Designing a minibinder against acyl-homoserine-lactone synthase

The target is acyl-homoserine-lactone synthase from Erwiniaceae.

Target sequence: MLRFFDIGFNYLNEKDSKEIFTLRKRVFKDRLDWMVECRNGMESDEYDCCRTIYLLGGVGDNYVCGVRFIETKHPNMITGAFKEYFDKFDIPKGNFIEASRLFIEKGRSQRLRFQGYPVSTLLFLSMINYARFYQYEGIYAIVSHSMYIIFKRSGWLISIIEKSVSEKKQDIYLIFMPVDENSQRTLISLARQKAPFLGCSLNTWPLSLSVREHGSDQL

Starting binder sequence: MRRRRLRISAREIEELEERMIALRLRMRELERDGDDSGINRAEYRELRRRLREAQDELREEYARMRELQ

Here is the predicted structure of the unmutated complex.
Amino acid sequence: MLRFFDIGFNYLNEKDSKEIFTLRKRVFKDRLDWMVECRNGMESDEYDCCRTIYLLGGVGDNYVCGVRFIETKHPNMITGAFKEYFDKFDIPKGNFIEASRLFIEKGRSQRLRFQGYPVSTLLFLSMINYARFYQYEGIYAIVSHSMYIIFKRSGWLISIIEKSVSEKKQDIYLIFMPVDENSQRTLISLARQKAPFLGCSLNTWPLSLSVREHGSDQL
Amino acid sequence: MRRRRLRISAREIEELEERMIALRLRMRELERDGDDSGINRAEYRELRRRLREAQDELREEYARMRELQ
């Protein structure tokens, strides 16, 4: 069973908390060499707090992907740590969330993709479904150029608000990710095209998808 | 009999969807409260367990509905 769900910071158990922050350290410190604080093999920052929601995708006890959400009315990376890089933009008043720390665990995601599950498409659809269920008006994020291209290729009609350069002289983008009905329908259509065996409703939150055991394992 | 079984399945789907909405909204209230007391953590864990059960039941009902069509 492949599940996509949300959980608050205060409601993570110790095992899940360690797994999430260890995976974040591997992605953002070990692979990407970002300027992040690490302790005991885990990565977290001041935006991992009681206001933080984690959207997670996984099979059983094994996380495959995730992203961090904070409502923009609370302290977040756009108004805090990255304010100097995007100082021309003020987040509009409204019910918005900021997305950060998006990760996809390479080995587990590759196994699911081999079984026909479009992991990144399903994660992006999950972000829209979450936002629509809780009646958010949209999602803001700060992303690398490569991550922006991944979102754009997904068919999600995101907008660049401002471009800047990171401390490591890499292009970074402040983007807006719409969660309107058309954006949702586009990602549902792509998910069904890539995985036509998905017979369930894909516009709900949370998402629960059966794992194709007999088709992949019997060959 | 097929029409009757389809009507039963559709009613079960509606009831499960309503239950899932109520469970998720209650979990959201606990998250927004910011109080992580032992009682709140236990309630949240139980709500999450019930939500997973409702999801599994809903998936099974959709599968039954497809077989009847």
């Amino acid at each position: 069973m492949l599940r996509f769900f949300d959980i608050g910071f205060n409601y993570l158990n110790e095992k899940d908390s360690k797994e999430i922050f260890t995976l974040r350290k591997r992605v953002f410190k070990d692979r990407l060499d970002w300027m992040v604080e690490c302790r005991n093999g885990m990565e977290s920052d001041e935006y991992d707090c009681c206001r933080t929601i984690y959207l997670l995708g996984g099979v059983g006890d094994n996380y495959v992907c995730g992203v961090r959400f904070i409502e923009t009315k609370h302290p977040n990376m756009i108004t805090g740590a990255f304010k100097e890089y995007f100082d021309k933009f003020d987040i509009p008043k409204g019910n918005f969330i900021e997305a950060s720390r998006l990760f996809i665990e390479k080995g587990r995601s590759q196994r699911l993709r081999f079984q026909g599950y479009p992991v990144s498409t399903l994660l992006f659809l999950s972000m829209i479904n979450y936002a629509r269920f809780y009646q958010y008006e949209g999602i803001y994020a700060i992303v690398s150029h490569s991550m922006y291209i991944i979102f754009k290729r997904s068919g999600w009609l995101i907008s660049i608000i401002e471009k800047s350069v990171s401390e490591k002289k890499q292009d970074i983008y402040l983007i807006f990710m719409p969660v309107d009905e058309n954006s949702q329908r586009t990602l549902i259509s792509l998910a069904r095209q890539k995985a036509p065996f998905l017979g369930c409703s894909l516009n709900t939150w949370p998402l629960s998808l059966s794992v194709r055991e007999h088709g992949s394992d019997q060959l | 009999m097929r029409r009757r079984r389809l009507r039963i399945s559709a009613r079960e789907i509606e009831e499960l969807e309503e239950r899932m909405i109520a469970l998720r909204l209650r979990m959201r209230e606990l998250e927004r409260d910011g109080d992580d007391s032992g009682i709140n953590r236990a309630e949240y864990r139980e709500l999450r367990r019930r939500l997973r059960e409702a999801q599994d039941e809903l998936r099974e009902e959709y599968a039954r509905m497809r077989e009847l069509q």

All structures here are models, and the effects on binding are estimated from them without experimental testing.

The first candidate changes binder Glu31 to Phe, which is predicted to weaken binding greatly. Glu31, in the first helix, lies against target Gly8, Tyr11 and Ile53 and hydrogen bonds to the Gly8 backbone, although it is near the like charge of target Asp6. Phenylalanine removes that charge but cannot make the side-chain hydrogen bond. The candidate has no reliable modeled pose, so the cause is uncertain, and the starting sequence remains the working design.

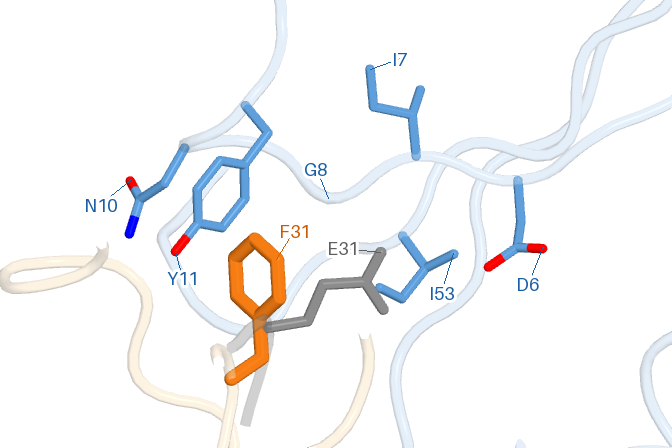
Glu31 to Phe, overlaid on the earlier pose near target Gly8, Tyr11 and Ile53, with the old side chain gray, the new one orange and target residues blue. In every panel, a dashed line is a polar contact in that particular model; the discussion ignores those that don't recur across predictions.

Changing Glu31 to Ser and Asp36 to Glu is expected to reduce affinity sharply. Serine may be too short to reproduce the contacts of Glu31, while glutamate lengthens a loop side chain that rests on target Asn10. With no dependable pose, neither explanation can be checked, and both changes are dropped.

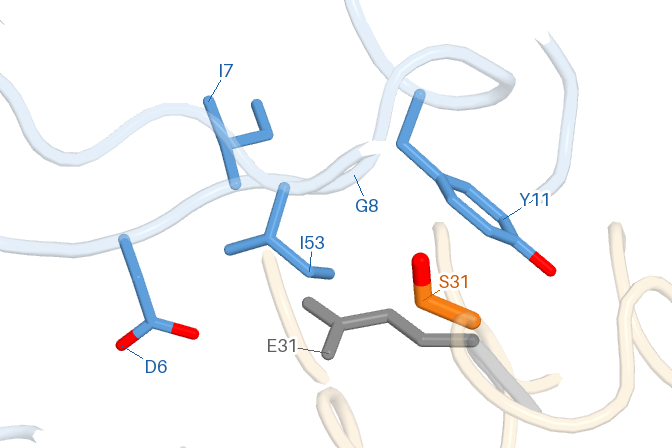
Glu31 to Ser, with target Asp6, Gly8, Tyr11 and Ile53.

The next candidate combines Glu12 to Arg with Arg24 to Asn and is computed to be unfavorable. Both sit in the first helix. Glu12 has no stable contact with the target, whereas Arg24 forms a salt bridge with target Asp6, lies against target Phe133 and Tyr134, and hydrogen bonds to the latter. A short, neutral asparagine cannot keep the salt bridge, which may matter here, but the binder's placement is uncertain. The pair is set aside.

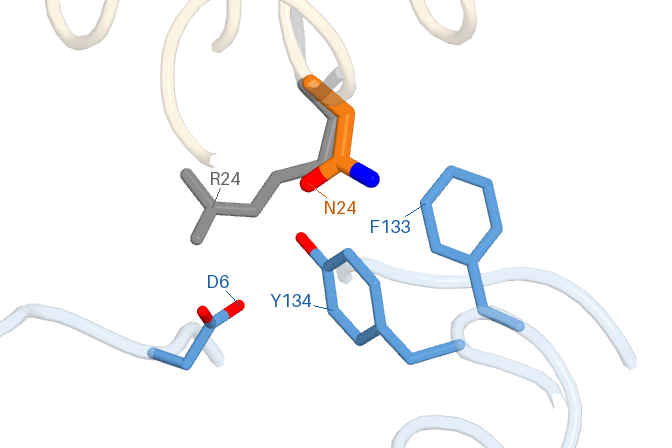
Arg24 to Asn, overlaid on the earlier pose beside target Asp6, Phe133 and Tyr134.

Pairing Arg24 to Asn with Gly34 to Tyr is predicted to weaken binding substantially. Gly34, in the loop between the helices, only grazes target Asn10. A tyrosine there adds bulk and restricts the backbone, possibly compounding the loss of the arginine. No trustworthy pose emerges, and the working design stands.

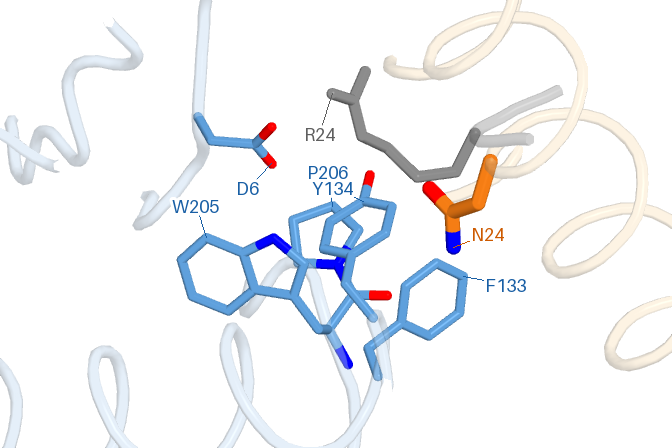
Arg24 to Asn, overlaid on the earlier pose with target Asp6, Phe133, Tyr134, Trp205 and Pro206.

Met27 to Lys, Glu29 to Arg and Glu31 to His are together computed to be strongly unfavorable. Of these first-helix residues, only Glu31 consistently touches the target. The changes disturb that contact point and make the helix more positive, but the model cannot place the binder with confidence or show which effect matters. None is kept.

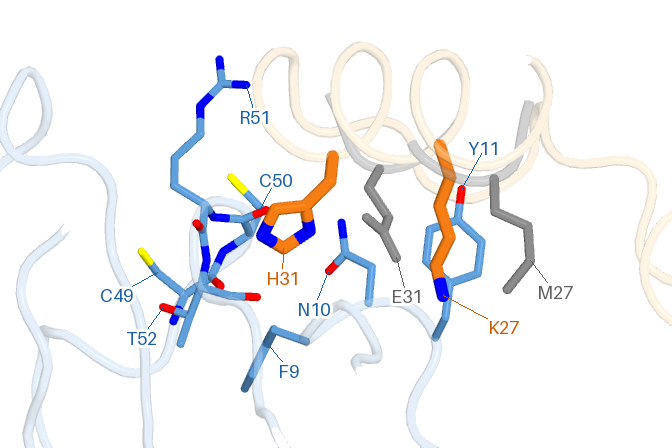
Glu31 to His and Met27 to Lys, overlaid on the earlier pose near target Asn10, Tyr11, Cys50 and Arg51.

A candidate with Arg24 to Asn, Arg52 to Phe and Asp56 to Thr is expected to reduce affinity greatly. In the second helix, Arg52 sits near the like charge of target Arg3, while Asp56 forms a salt bridge with it. The changes remove a repulsion but also the salt bridges of Arg24 and Asp56, perhaps too high a price. The pose is again unresolved, and the starting sequence is retained.

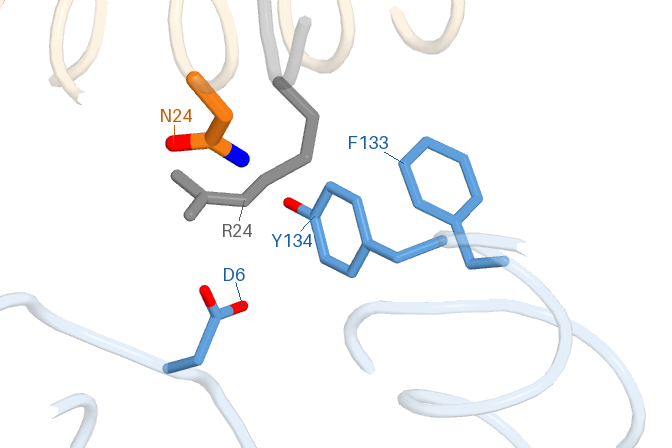
Arg24 to Asn, overlaid on the earlier pose next to target Asp6, Phe133 and Tyr134.

Arg52 to Phe on its own is predicted to strengthen binding. In place of a positive charge beside target Arg3, an aromatic ring now lies against both that residue and target Phe5. Nearby, binder Gln55 gains a hydrogen bond to target Arg3, and binder Arg48 a salt bridge with target Asp16. The benefit probably comes from exchanging repulsion for packing, and it shows that a useful change can be hidden in an unfavorable combination. This becomes the working design.

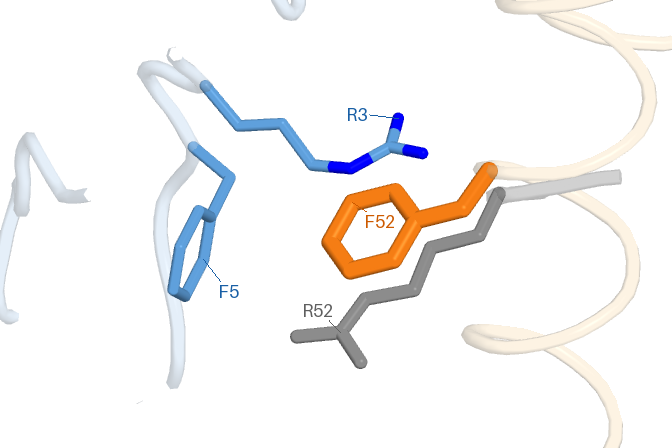
Arg52 to Phe, with target Arg3 and Phe5.

Adding Gln55 to Thr and Arg59 to Met, both in the second helix, is expected to enhance affinity. Thr55 gives up the hydrogen bond to target Arg3, stays against target Pro206 and hydrogen bonds to target Ser208. Met59 touches target Met1 and Ser210 as the arginine did, and its uncharged chain may suit the neighboring methionine better. Binder Asp56 also gains contacts with target Met1 and Ser208, while binder Arg24 leaves target Tyr134. The individual contributions cannot be separated, and both changes are carried forward.

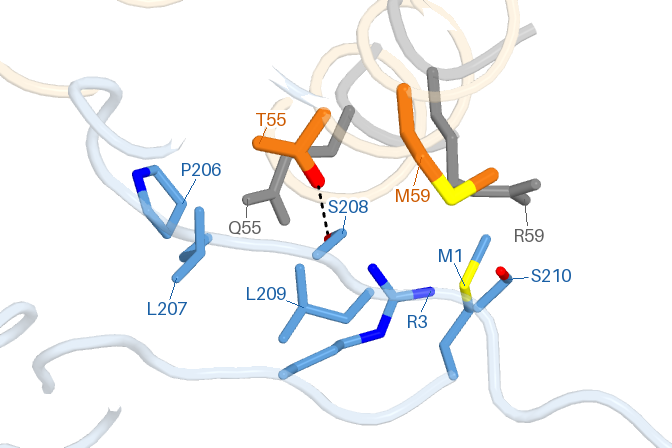
Gln55 to Thr and Arg59 to Met, with target Met1, Arg3, Pro206, Ser208 and Ser210.

Changing Arg24 to Val, Arg28 to Ser and Arg48 to His is predicted to weaken binding severely. In the working design, Arg24 hydrogen bonds to the backbone of target Trp205. Arg28, one turn along, pairs with target Asp6 and hydrogen bonds to target Tyr130 and Tyr136, and Arg48 reaches target Phe5 and Asp16. The shorter replacements probably cannot maintain this network, although no reliable pose is available to confirm it. All three arginines stay.

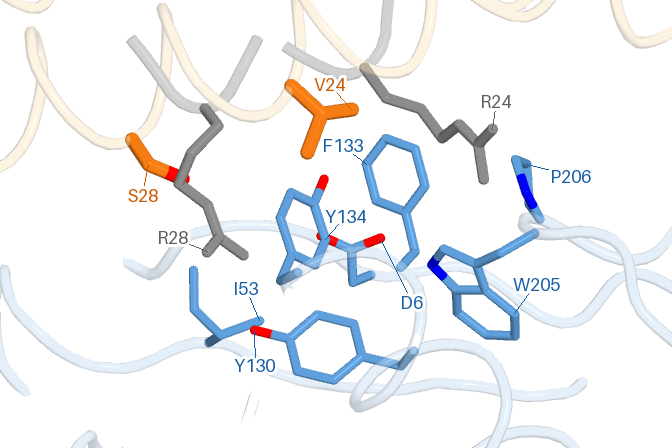
Arg28 to Ser and Arg24 to Val, overlaid on the earlier pose near target Asp6, Tyr130, Tyr134 and Trp205.

Leu58 to Ala with Met59 to Phe is computed to be highly unfavorable. In the second helix, alanine loses the contact that leucine makes with target Thr204. Phe59 lies along target Ser208, Leu209 and Ser210 but no longer meets target Met1. The new ring apparently fails to compensate for the lost packing, though either change could be responsible. Neither is adopted.

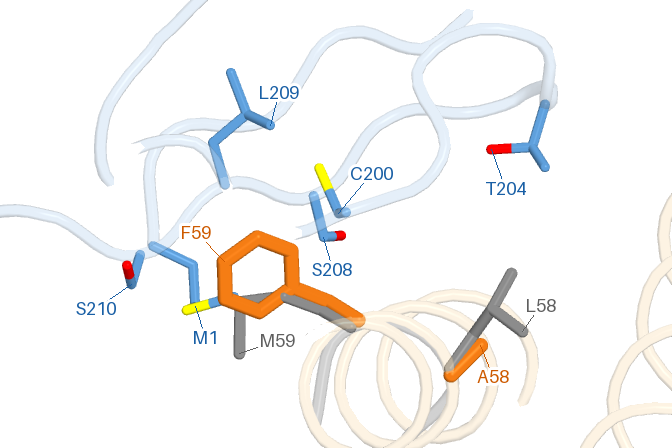
Met59 to Phe and Leu58 to Ala, with target Met1, Thr204 and Ser208 through Ser210.

Combining Arg24 to Asn with Glu31 to Phe is expected to enhance affinity. Asn24 keeps the contact with target Phe133 and the hydrogen bond to the target's Trp205 backbone. Phe31 gives up the hydrogen bond to target Gly8, removes the negative charge near target Asp6, and settles against target Gly8, Arg51, Thr52 and Ile53.

Both changes appeared in unfavorable candidates built on the starting sequence. One possible explanation is that the revised second helix now holds the binder well enough for the ring to find its place. Arg24 had also already ceded its salt bridge with target Asp6 to Arg28, so replacing it may cost less. The two changes may help each other as well, and both enter the working design.

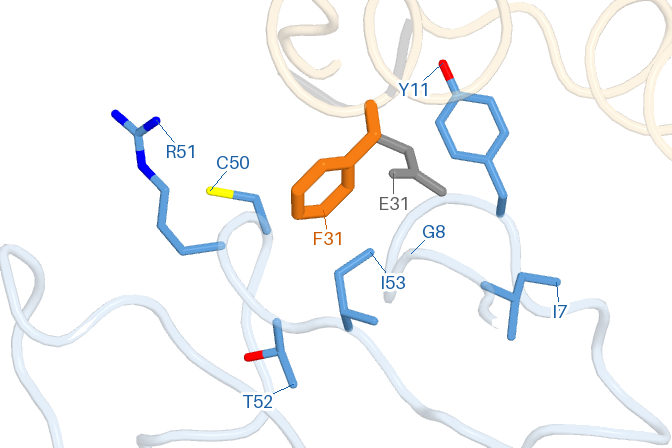
Glu31 to Phe, with target Gly8, Arg51, Thr52 and Ile53.

Glu17 to Gln, Asp35 to Ser and Arg48 to Gln are together predicted to strengthen binding. The new side chains do little directly. Gln17 in the first helix has no lasting contact, Ser35 in the loop brushes target Asn10 and Tyr11, and Gln48 only skims target Phe5, where arginine packed. Elsewhere, binder Asp36 returns to target Asn10, binder Asn40 replaces Ile39 against target Tyr11, and binder Tyr44 hydrogen bonds to the target's Gly8 backbone. The gain may lie in this reseating around the loop. All three changes are kept.

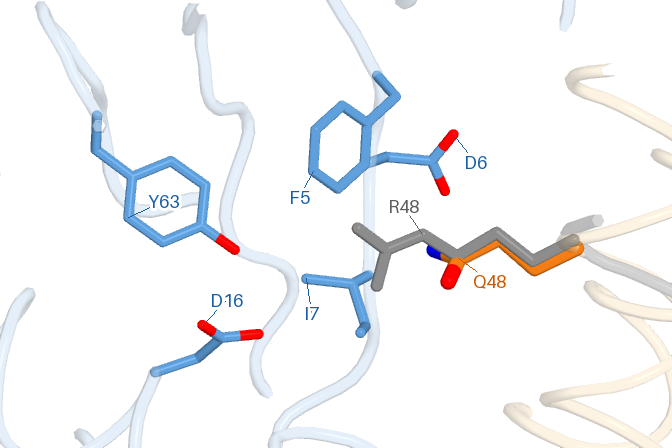
Arg48 to Gln, with target Phe5, Asp6, Ile7 and Asp16.

A candidate carrying Glu12 to Arg, Arg41 to Val and Thr55 to Met is expected to reduce affinity. Position 12 remains away from the target. Val41, in the second helix, scarcely reaches target Tyr11, against which the long arginine lay. Met55 adds contact with target Arg3, but binder Asn24 loses target Phe133 and its hydrogen bond to the Trp205 backbone, moving toward target Tyr134 and Pro206. Poorer packing at 41 or a shift caused by the longer residue at 55 could account for the result. The working design is unchanged.

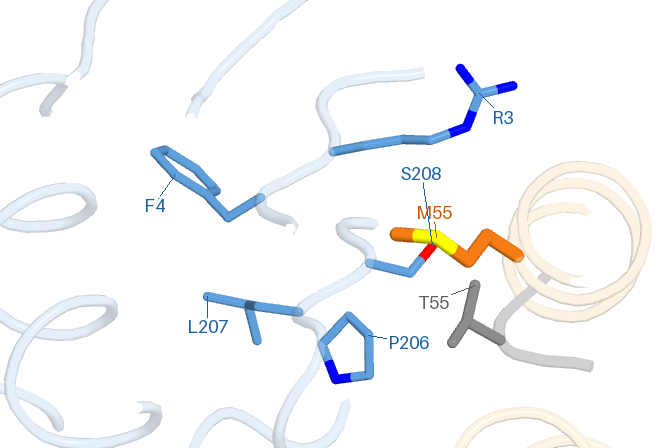
Thr55 to Met, with target Arg3, Pro206 and Ser208.

The single change Leu51 to Phe is computed to be strongly unfavorable. Either side chain reaches from the second helix to target Pro206. With the ring present, however, binder Thr55 loses that proline, and binder Asn24 again trades target Phe133 and the Trp205 backbone for Tyr134 and Pro206. The larger, stiffer side chain seems to displace its neighbors, so leucine is retained.

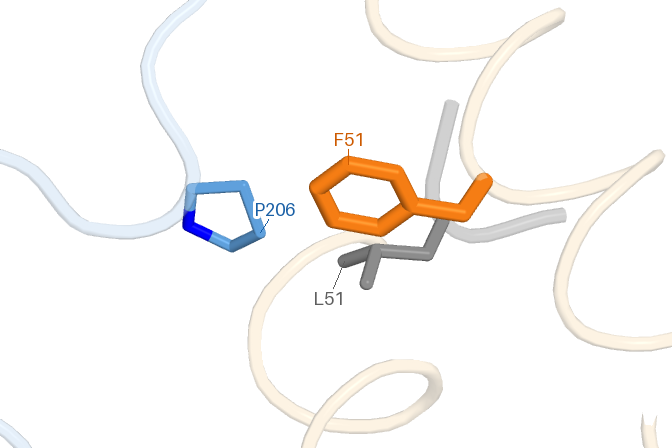
Leu51 to Phe, with target Pro206.

Changing Asn40 to Asp and Glu67 to Ala is predicted to weaken binding markedly. Position 67, near the end of the second helix, has no persistent contact before or after. Asp40 makes only glancing contact with target Tyr11, and binder Tyr44 loses its hydrogen bond to the target's Gly8 backbone. A negative charge may sit poorly beside the aromatic ring, but these modest differences do not fully explain so large an effect. The candidate is discarded.

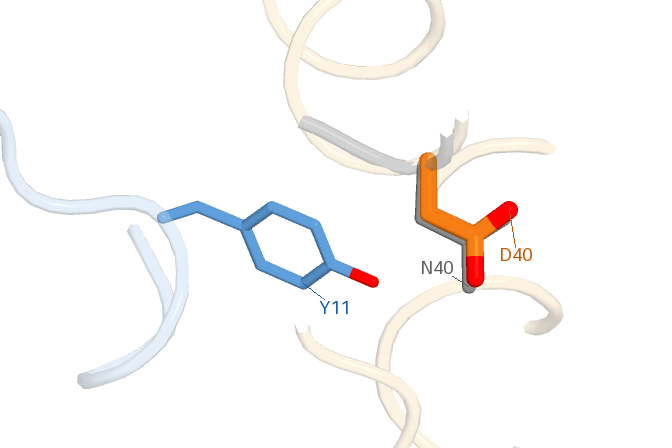
Asn40 to Asp, with target Tyr11.

Asn24 to Glu, Leu30 to Phe and Phe31 to Val are together expected to reduce affinity greatly. Glu24 touches target Phe133 and Trp205 but lacks a side-chain donor for the backbone hydrogen bond. At position 30, the binder's backbone loses its hydrogen bond to target Tyr11. Val31 touches that tyrosine, leaving the surface of target Gly8, Arg51, Thr52 and Ile53 that the ring covered. The whole binder shifts, probably reflecting these combined losses, and the changes are not kept.

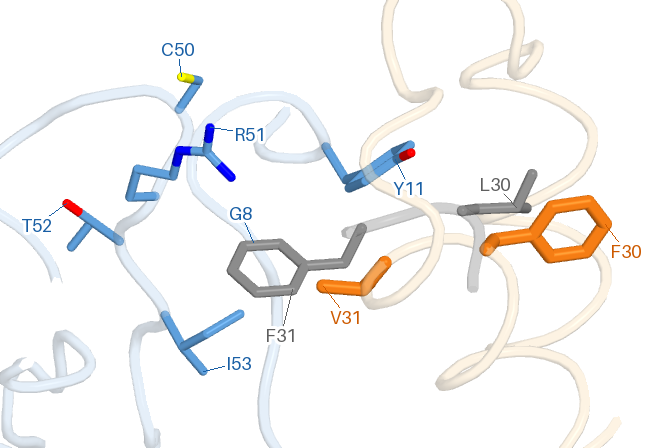
Phe31 to Val and Leu30 to Phe, with target Gly8, Tyr11, Arg51, Thr52 and Ile53.

The best design overall therefore carries Gln17, Asn24, Phe31, Ser35, Gln48, Phe52, Thr55 and Met59. It has a confidently modeled interface and is predicted to bind much more strongly than the starting sequence.

Final binder sequence: MRRRRLRISAREIEELQERMIALNLRMRELFRDGSDSGINRAEYRELQRRLFEATDELMEEYARMRELQ

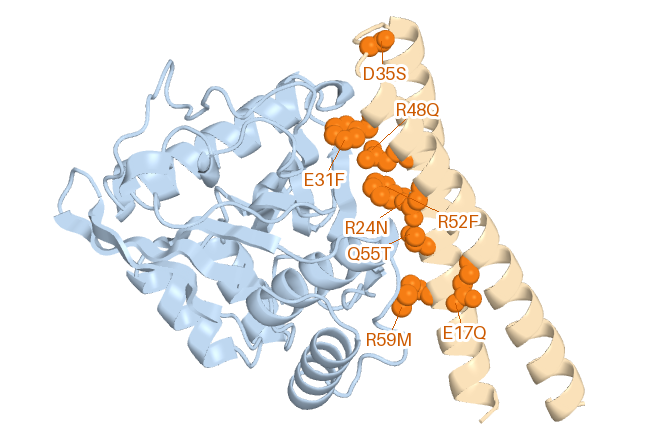
The whole final complex, with the target pale blue, the binder pale orange and side chains that differ from the start as orange spheres.

The predictions favor a binder that covers this target with both helices and their connecting loop. On the second helix, they favor an aromatic ring at 52 against target Arg3 and Phe5, with Asp56 supplying the opposite charge to that arginine. Leu51 and a compact Thr55 suit target Pro206, and an uncharged, flexible Met59 lies near target Ser208. On the first helix, Arg28 provides long-reaching hydrogen bonds to target Tyr130 and Tyr136, and Ile21 covers target Phe133. With the revised second helix in place, a small hydrogen bond donor at 24 for the target's Trp205 backbone works together with a ring at 31 against target Gly8 and Ile53. Neutral Asn40, long Arg41 and aromatic Tyr44 surround target Tyr11.

The predictions most directly disfavor a positive charge at binder position 52, a bulky ring at 51, and Phe31 introduced alone into the starting sequence. Evidence from combined changes also argues against shortening Arg28, Arg41 or Leu58, enlarging Thr55, and placing acidic side chains at 24 or 40.